# Substitutions in a nanobody against an iron-molybdenum cofactor biosynthesis protein

The target was a dinitrogenase iron-molybdenum cofactor biosynthesis protein from Bacillota, or possibly one domain of it. The site centred on a helix and the loop following it, flanked by neighbouring strands and loops.

Target sequence: MKIAVTAQGPTLDSAIDPRFGRCRYLILADTLANDWTAIPNPVLGEPGGAGIAMAQRLAQEKVEALITGNVGPNAARALSAGGIPVYIAGGGTVRQALGDFREGRLAAASGPTVSAHSGT

Starting binder, a 119-residue nanobody: QVQLVESGGGLVQAGGTLKLSCAASGSTSGIYNMAWYRQAPGKQRELVASIFTPGITFYADSVKGRFTISKDNAENTLYLRMNSLKPEDTAVYYCKASQNRGRSVDPYWGQGTQVTVSS

The two are predicted to dock like this:
Amino acid sequence: MKIAVTAQGPTLDSAIDPRFGRCRYLILADTLANDWTAIPNPVLGEPGGAGIAMAQRLAQEKVEALITGNVGPNAARALSAGGIPVYIAGGGTVRQALGDFREGRLAAASGPTVSAHSGT
Amino acid sequence: QVQLVESGGGLVQAGGTLKLSCAASGSTSGIYNMAWYRQAPGKQRELVASIFTPGITFYADSVKGRFTISKDNAENTLYLRMNSLKPEDTAVYYCKASQNRGRSVDPYWGQGTQVTVSS
């Protein structure tokens, strides 16, 4: 089971990146075991639509859940269409967010967490 | 309000098997995660296993491969099948549910069921 986390850096001790489409790194963790990889944002060069492109990439990676700070309306629709539930971390490290997720402490997003104006 | 009632605890010999149940009742809409925790005397409560809708599971390293968490969504009942039990598994086992309330999560806890594993 694969969990995606948006991060400011390439390790579990990196801070959460609250931006979904424009995050610095994507951390891919398998079932919260000690098996994880980090990749630089694979869609960072996309002209517009970064949130949609990232949602498509997560679906291609067969990601089963996303942990991030915020998602915009278009990204939220794309994640929903891909069957990827979103959980909101308020801050802290990737490691802390994965622990909070395991313990059911992260709220599930039911839709966008920012308005369309934010460009997130 | 969500009410959680655990059952199935008891005394068992090392190497034995038990199946715990947790029935959820009340206003259960929005529950997206259920879990088993345990607390041994003098120890902190620890996560044993958890399950998310639609079926994502996590296990503590100490129980991986021996314990199986499952949920019957029609009956709103959480299970823990515990195989190859060890004396160190002796604890009170608690059921927990996490209910999504928009941007926050409400936790609910059961009263616990005692599991005692004799050597």

Residues are numbered sequentially along each chain, not by an antibody scheme. All structures and outcomes here were computed, and none was tested experimentally.

At the start, the binder's three CDR loops and nearby framework met the target's helix at Phe101 to Glu103 and its loop from Gly104 to Ala108. The binder also reached target Met1, Thr31, Glu64 and Tyr87. Each variant was built on the best design so far and compared with it.

## Phe58Thr + Ser104Thr

For Phe58Thr + Ser104Thr, predicted binding was much lower, and the pair was dropped. In CDR2, binder Phe58 had rested against target Met1, Thr31, Phe101 and Arg102, while Ser104 in CDR3 only grazed target Ala107. The variant had no reliable pose. Losing the broad aromatic ring is the likelier cause, though the substitutions were not separated.

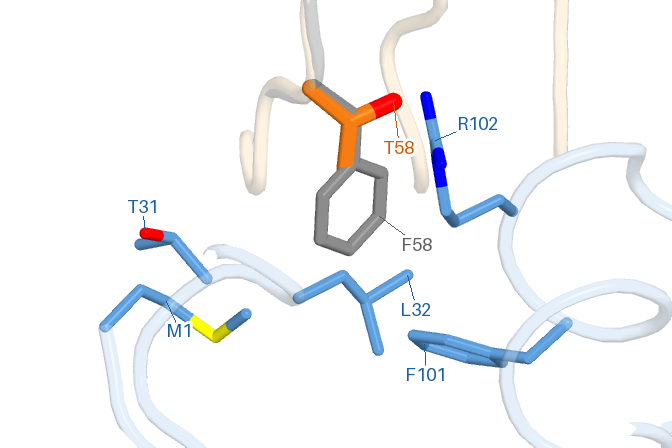
Phe58Thr laid onto the earlier pose, with the old side chain gray, the new one orange, and target residues including Met1, Thr31, Phe101 and Arg102 blue. Here and below, any dashes link polar atoms that lie close in one sampled model; the text counts only contacts that most of the models share.

## Ser98Lys

The Ser98Lys variant was predicted to bind far worse and was discarded. Binder Ser98, in CDR3, had sat against target Gly104 and hydrogen-bonded to its backbone. With lysine, the binder could not be placed confidently, suggesting little room for a long side chain so close to the target's main chain.

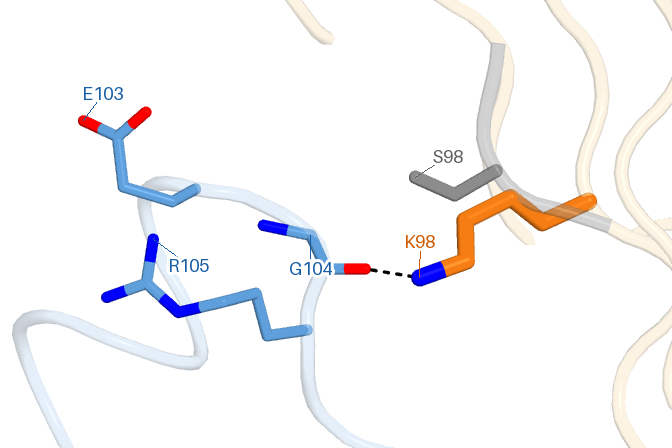
Ser98Lys beside target Glu103, Gly104 and Arg105.

## Ser98Tyr + Asn100Pro

Engineered into the starting design, Ser98Tyr + Asn100Pro greatly loosened predicted binding and was not kept. These CDR3 positions had hydrogen-bonded to the backbone of target Gly104 and Ala108, respectively. No dependable pose emerged. Tyrosine adds bulk, while proline cannot donate a hydrogen bond and constrains the loop, so either could have been responsible.

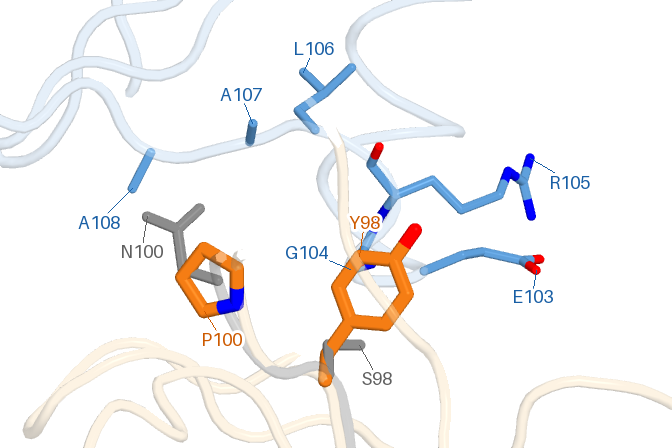
Ser98Tyr + Asn100Pro laid onto the earlier pose, along target Glu103 to Ala108.

## Asn33His

Asn33His gave a large gain in predicted binding and became the best design so far. In CDR1, asparagine had simply rested against target Gly104. Histidine kept that contact, reached target Glu103, and hydrogen-bonded to the backbone of target Arg102 and Gly104. Its rigid polar ring probably suited the end of the helix, where backbone carbonyls often lack partners.

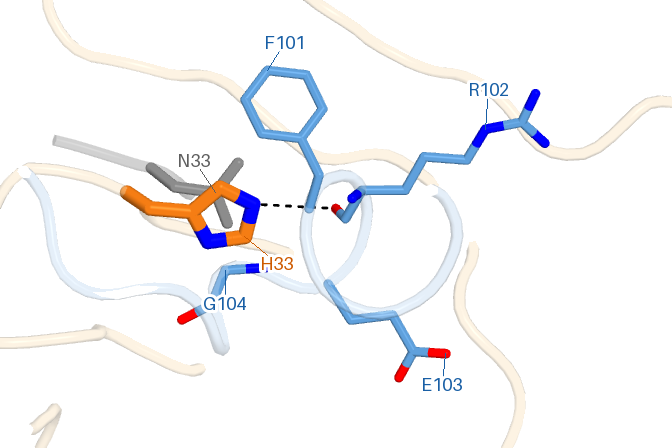
Asn33His beside target Phe101, Arg102, Glu103 and Gly104.

## Ile56Val + Asn100Leu

Incorporating Ile56Val + Asn100Leu was expected to reduce affinity sharply, so the Asn33His design stood. Binder Ile56, in CDR2, had touched target Met1, and Asn100 had bonded to the target's Ala108 backbone. The variant's placement was uncertain. Valine has less reach and leucine lacks a polar tip, but their effects could not be disentangled.

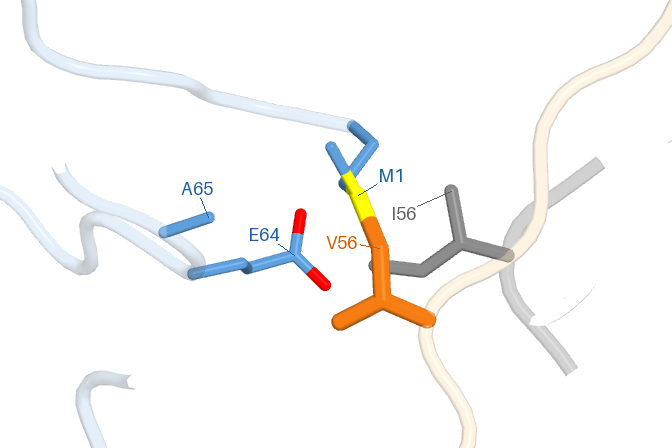
Ile56Val near target Met1, Glu64 and Ala65.

## Tyr32Phe

For Tyr32Phe, predicted binding held about steady, and tyrosine was retained. This CDR1 residue had leaned on target Tyr87 and hydrogen-bonded to the backbone of target Gly104 and Leu106. Phenylalanine lost those bonds but touched target Tyr87, Gly104 and Ala108. The ring apparently mattered more than the hydroxyl, or the new packing compensated.

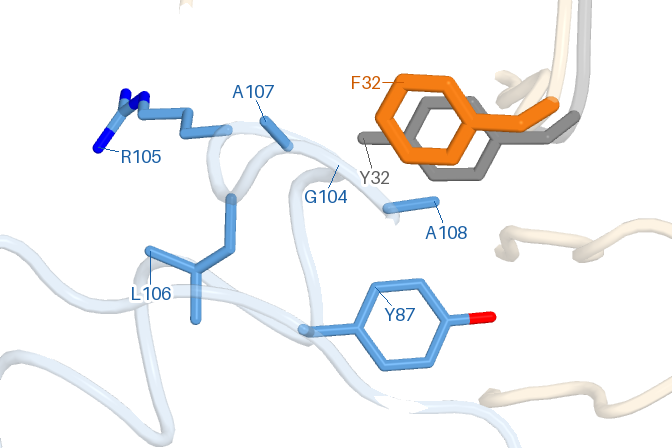
Tyr32Phe beside target Tyr87 and the Gly104 to Ala108 loop.

## Ser50Gln

The Ser50Gln variant bound far worse in the prediction and was set aside. Binder Ser50, at the start of CDR2, had hydrogen-bonded to the target's Arg102 backbone. Glutamine left the binding arrangement unresolved. Although also polar, it was probably too long for a gap that serine bridged.

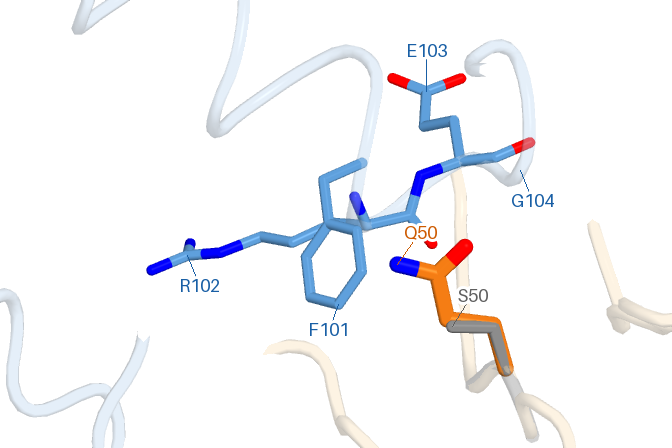
Ser50Gln laid onto the earlier pose, near target Phe101 to Gly104.

## Phe58Ile

Introduced into the best design so far, Phe58Ile weakened predicted binding and was rejected. Isoleucine still met target Thr31, Phe101 and Arg102, and binder Arg103 gained a hydrogen bond to the target's Gly69 backbone. However, binder His33 lost its bonds to target Arg102 and Gly104 and its contact with target Glu103. The ring at position 58 may therefore have helped seat the binder so that His33 could engage.

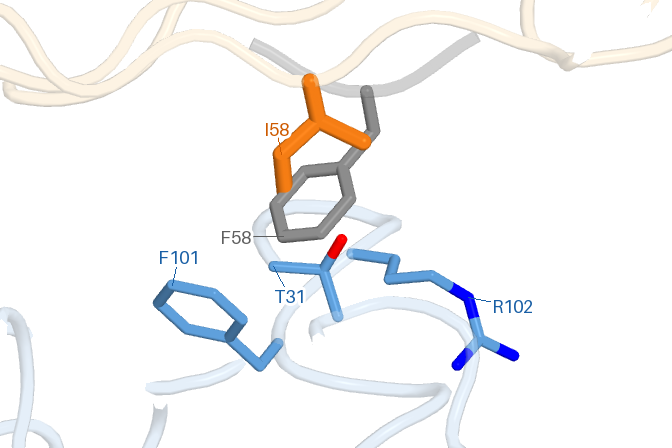
Phe58Ile against target Thr31, Phe101 and Arg102.

## Gly102Met

Gly102Met produced a large loss in predicted binding and was not carried forward. Binder Gly102, in CDR3, had only brushed target Ala107, and the variant gave no trustworthy pose. Contacts do not explain this result, although glycine may have allowed a loop shape that methionine disfavored.

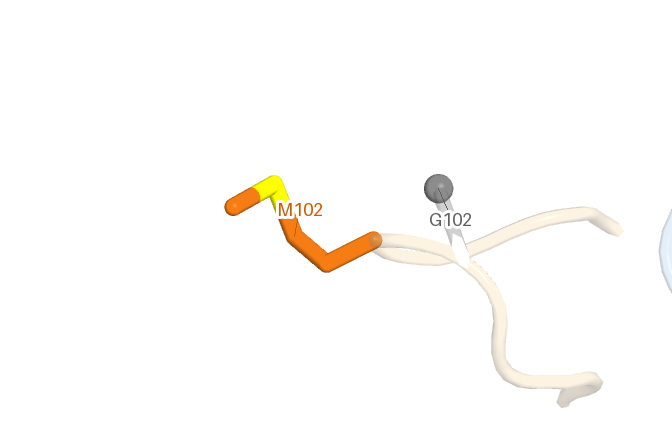
Gly102Met, with no target residue close enough to be drawn.

## Phe58Asn

Incorporating Phe58Asn was predicted to cut affinity severely, and phenylalanine stayed. Its contacts with target Thr31, Phe101 and Arg102 gave way to an uncertain pose. Asparagine fared worse than isoleucine had, suggesting that this patch needed nonpolar surface and was best served by the ring.

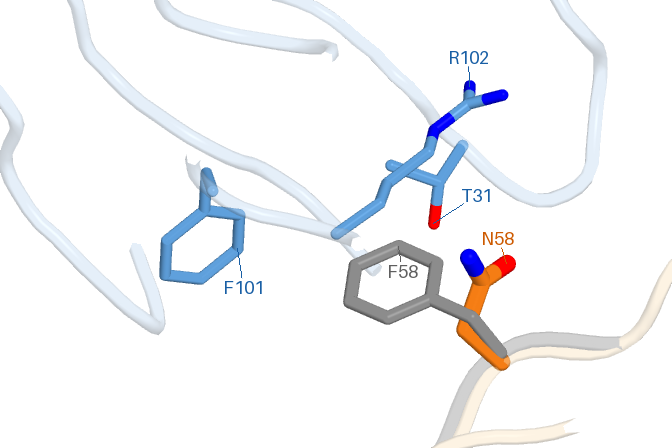
Phe58Asn laid onto the earlier pose, beside target Thr31, Phe101 and Arg102.

## His33Thr + Ser104Leu

For His33Thr + Ser104Leu, computed binding was far lower, so neither substitution was kept. Binder His33 had bonded to the backbone of target Arg102 and Gly104, whereas binder Ser104 was peripheral. The complex could not be modelled reliably. Threonine plausibly lacked histidine's reach, but a penalty from leucine could not be excluded.

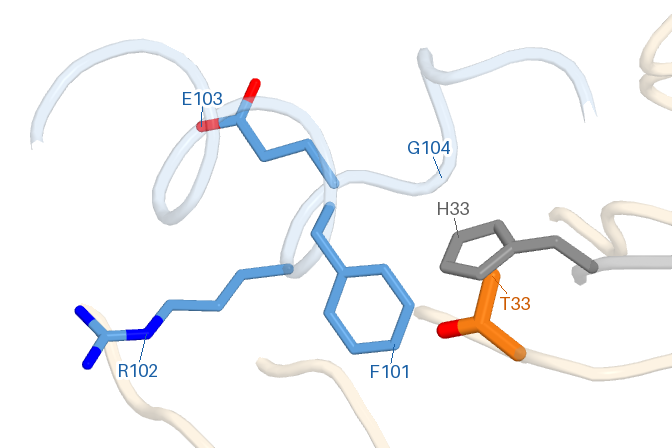
His33Thr beside target Phe101 to Gly104.

## Pro54Ile + Asn100Gln

The Pro54Ile + Asn100Gln variant was predicted to bind better and became the best design so far. In CDR2, proline had made no consistent contact, while isoleucine reached target Pro85. In CDR3, glutamine preserved the hydrogen bond to the target's Ala108 backbone and extended the packing to target Ala107. Either the new nonpolar contact or the longer amide may have supplied the gain.

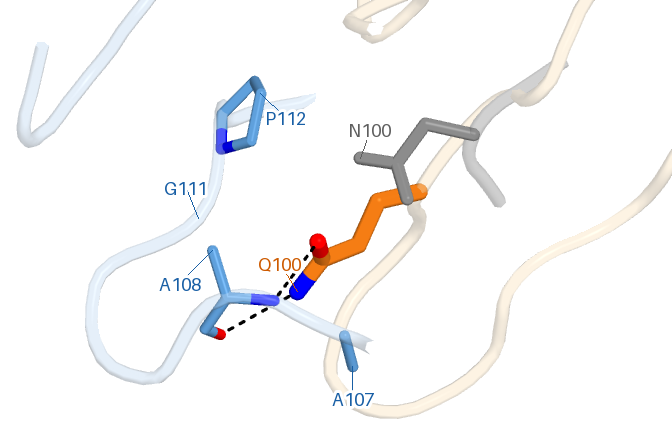
Asn100Gln near target Ala107, Ala108, Gly111 and Pro112.

## Gly55Asn + Ile56Thr

Built into that design, Gly55Asn + Ile56Thr greatly loosened modelled binding and was dropped. In CDR2, glycine's faint contact with target Met1 disappeared with asparagine. Threonine kept isoleucine's contact with Met1 but lost target Glu64. Reduced nonpolar coverage or an altered turn may have contributed, though these small contact changes hardly explain so large a loss.

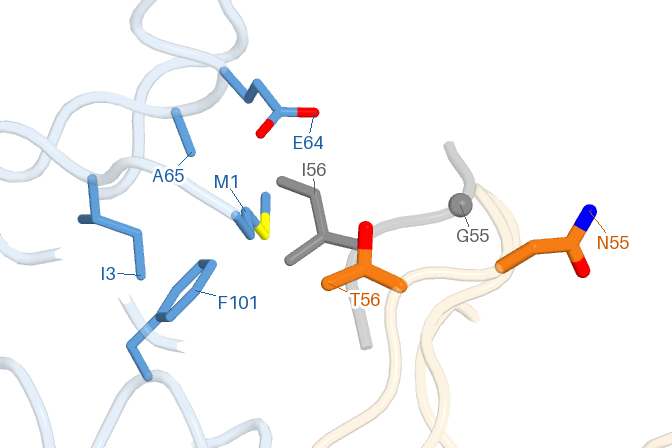
Gly55Asn + Ile56Thr near target Met1, Ile3, Glu64, Ala65 and Phe101.

## Ile54Met + Thr57Tyr

Ile54Met + Thr57Tyr brought a gain in predicted binding and took over as the best design so far. Binder position 54 exchanged target Pro85 for Tyr87, an aromatic partner well suited to methionine. Binder Thr57 had only skimmed target Met1 and Thr31, whereas tyrosine lay against target Met1 and Leu32. Binder Ile56 also gained contact with target Phe101. Broader hydrophobic packing across CDR2 probably helped, but the credit belonged to the pair.

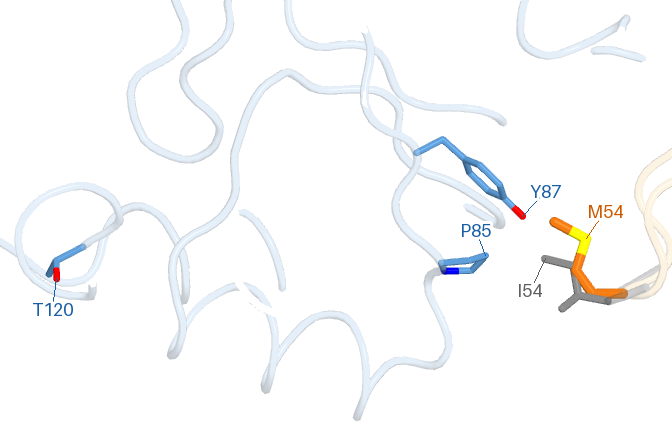
Ile54Met near target Pro85, Tyr87 and Thr120.

## Met54Arg + Gln100Phe

Incorporating Met54Arg + Gln100Phe was expected to lower affinity greatly, and the pair was discarded. Arginine met target Pro85 instead of Tyr87. Phenylalanine still covered target Ala107 and Ala108 but lost glutamine's backbone hydrogen bond. That missing bond, a charge beside nonpolar surface, or both could account for the decline.

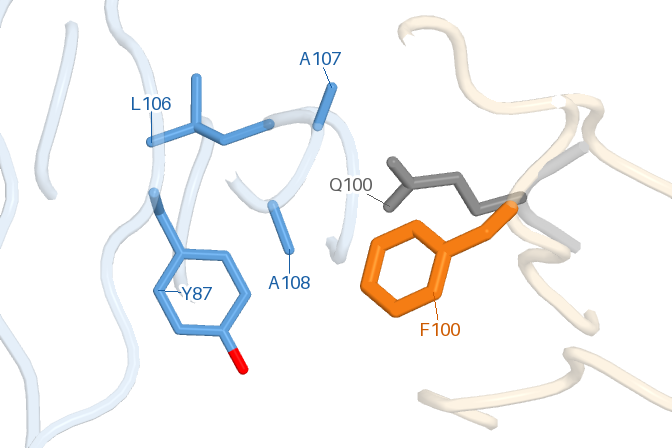
Gln100Phe beside target Tyr87, Leu106, Ala107 and Ala108.

## Tyr57Ile + Gln100Asn

For Tyr57Ile + Gln100Asn, predicted binding was lower, and the best design so far was unchanged. Isoleucine lost tyrosine's contacts with target Met1 and Leu32. Asparagine kept the bond to target Ala108 but no longer reached target Ala107. Both smaller side chains gave up packing, so either may have cost the variant.

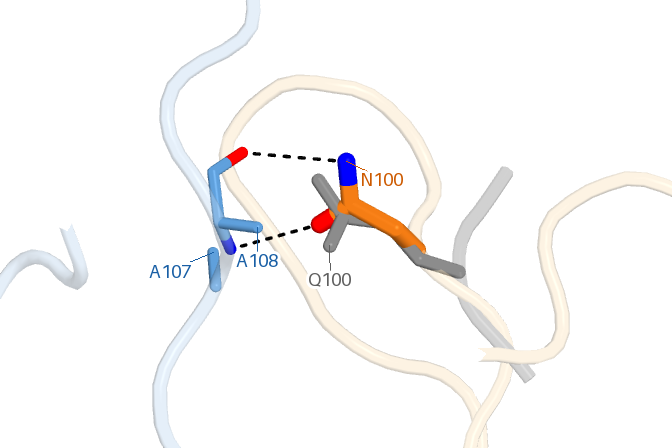
Gln100Asn beside target Ala107 and Ala108.

## Phe58Tyr + Gln100Met

The Phe58Tyr + Gln100Met variant was computed to bind far worse and was not adopted. No convincing pose was found. Tyrosine's hydroxyl may have crowded the patch formed by target Thr31, Phe101 and Arg102, while methionine lacked the amide for bonding to target Ala108. Neither explanation was tested alone.

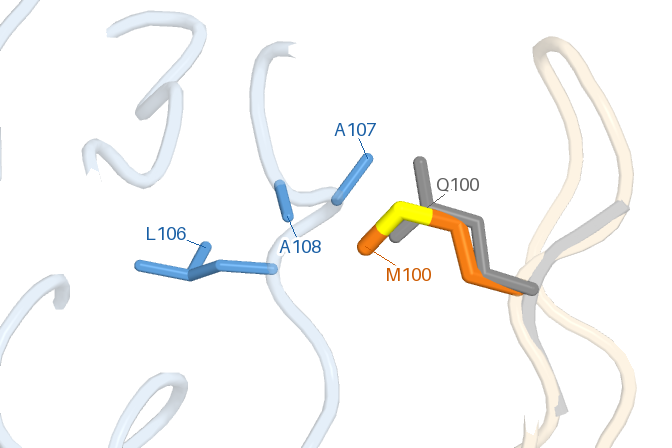
Gln100Met laid onto the earlier pose, near target Leu106, Ala107 and Ala108.

## Gly55Glu + Arg103Val

Engineered into the best design so far, Gly55Glu + Arg103Val sharply weakened predicted binding and was rejected. Binder Gly55 and Arg103 had made only glancing contact with target Met1 and Ala107, respectively, and the variant could not be positioned with confidence. The contacts offer no explanation, although altered loop shape or charge might have mattered.

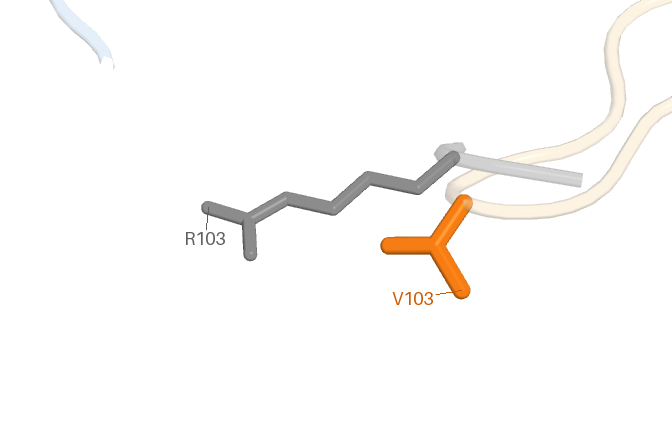
Arg103Val laid onto the earlier pose, with no target residue near enough to be drawn.

## The resulting design

The best design overall carried Asn33His + Pro54Met + Thr57Tyr + Asn100Gln relative to the start. It was predicted to bind far better than the starting nanobody, with a confidently modelled interface.

Final sequence: QVQLVESGGGLVQAGGTLKLSCAASGSTSGIYHMAWYRQAPGKQRELVASIFTMGIYFYADSVKGRFTISKDNAENTLYLRMNSLKPEDTAVYYCKASQQRGRSVDPYWGQGTQVTVSS

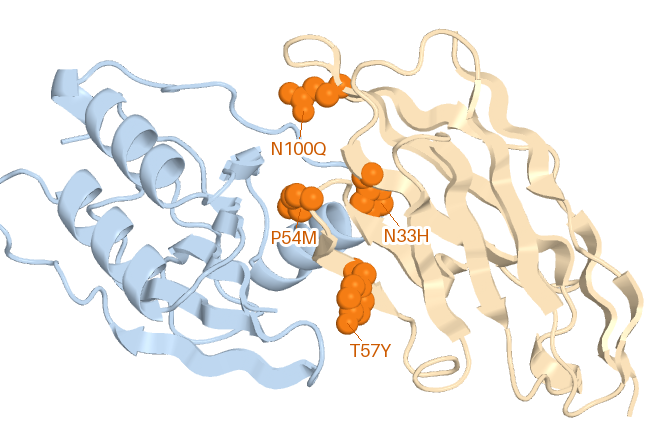
The final complex, with the target pale blue, the binder pale orange, and side chains that differ from the start as orange spheres.

## What this target wants from a binder

The predictions favored polar side chains of the right length along the target's exposed backbone from Arg102 to Ala108. On the binder, that meant histidine at 33, small serines at 50 and 98, and an amide at 100, glutamine in the best design. Every variant without that amide did far worse, though each carried another substitution. Binder Tyr37 and Lys96 also hydrogen-bonded to target Glu103, but were never varied.

Beside these bonds, the predictions favored hydrophobic coverage. Binder Phe58 suited target Thr31, Phe101 and Arg102, with Ile56 and Tyr57 around target Met1. Binder Phe52, Met54 and a ring at 32, either tyrosine or phenylalanine, covered target Tyr87. Support for positions 54, 56 and 57 came only from paired substitutions, and Phe52 was untested.

The predictions argued against long side chains at binder positions 50 and 98, giving up phenylalanine at 58, and replacing Gly102 or, less certainly, Gly55. Even binder residues with little target contact were not safe to change.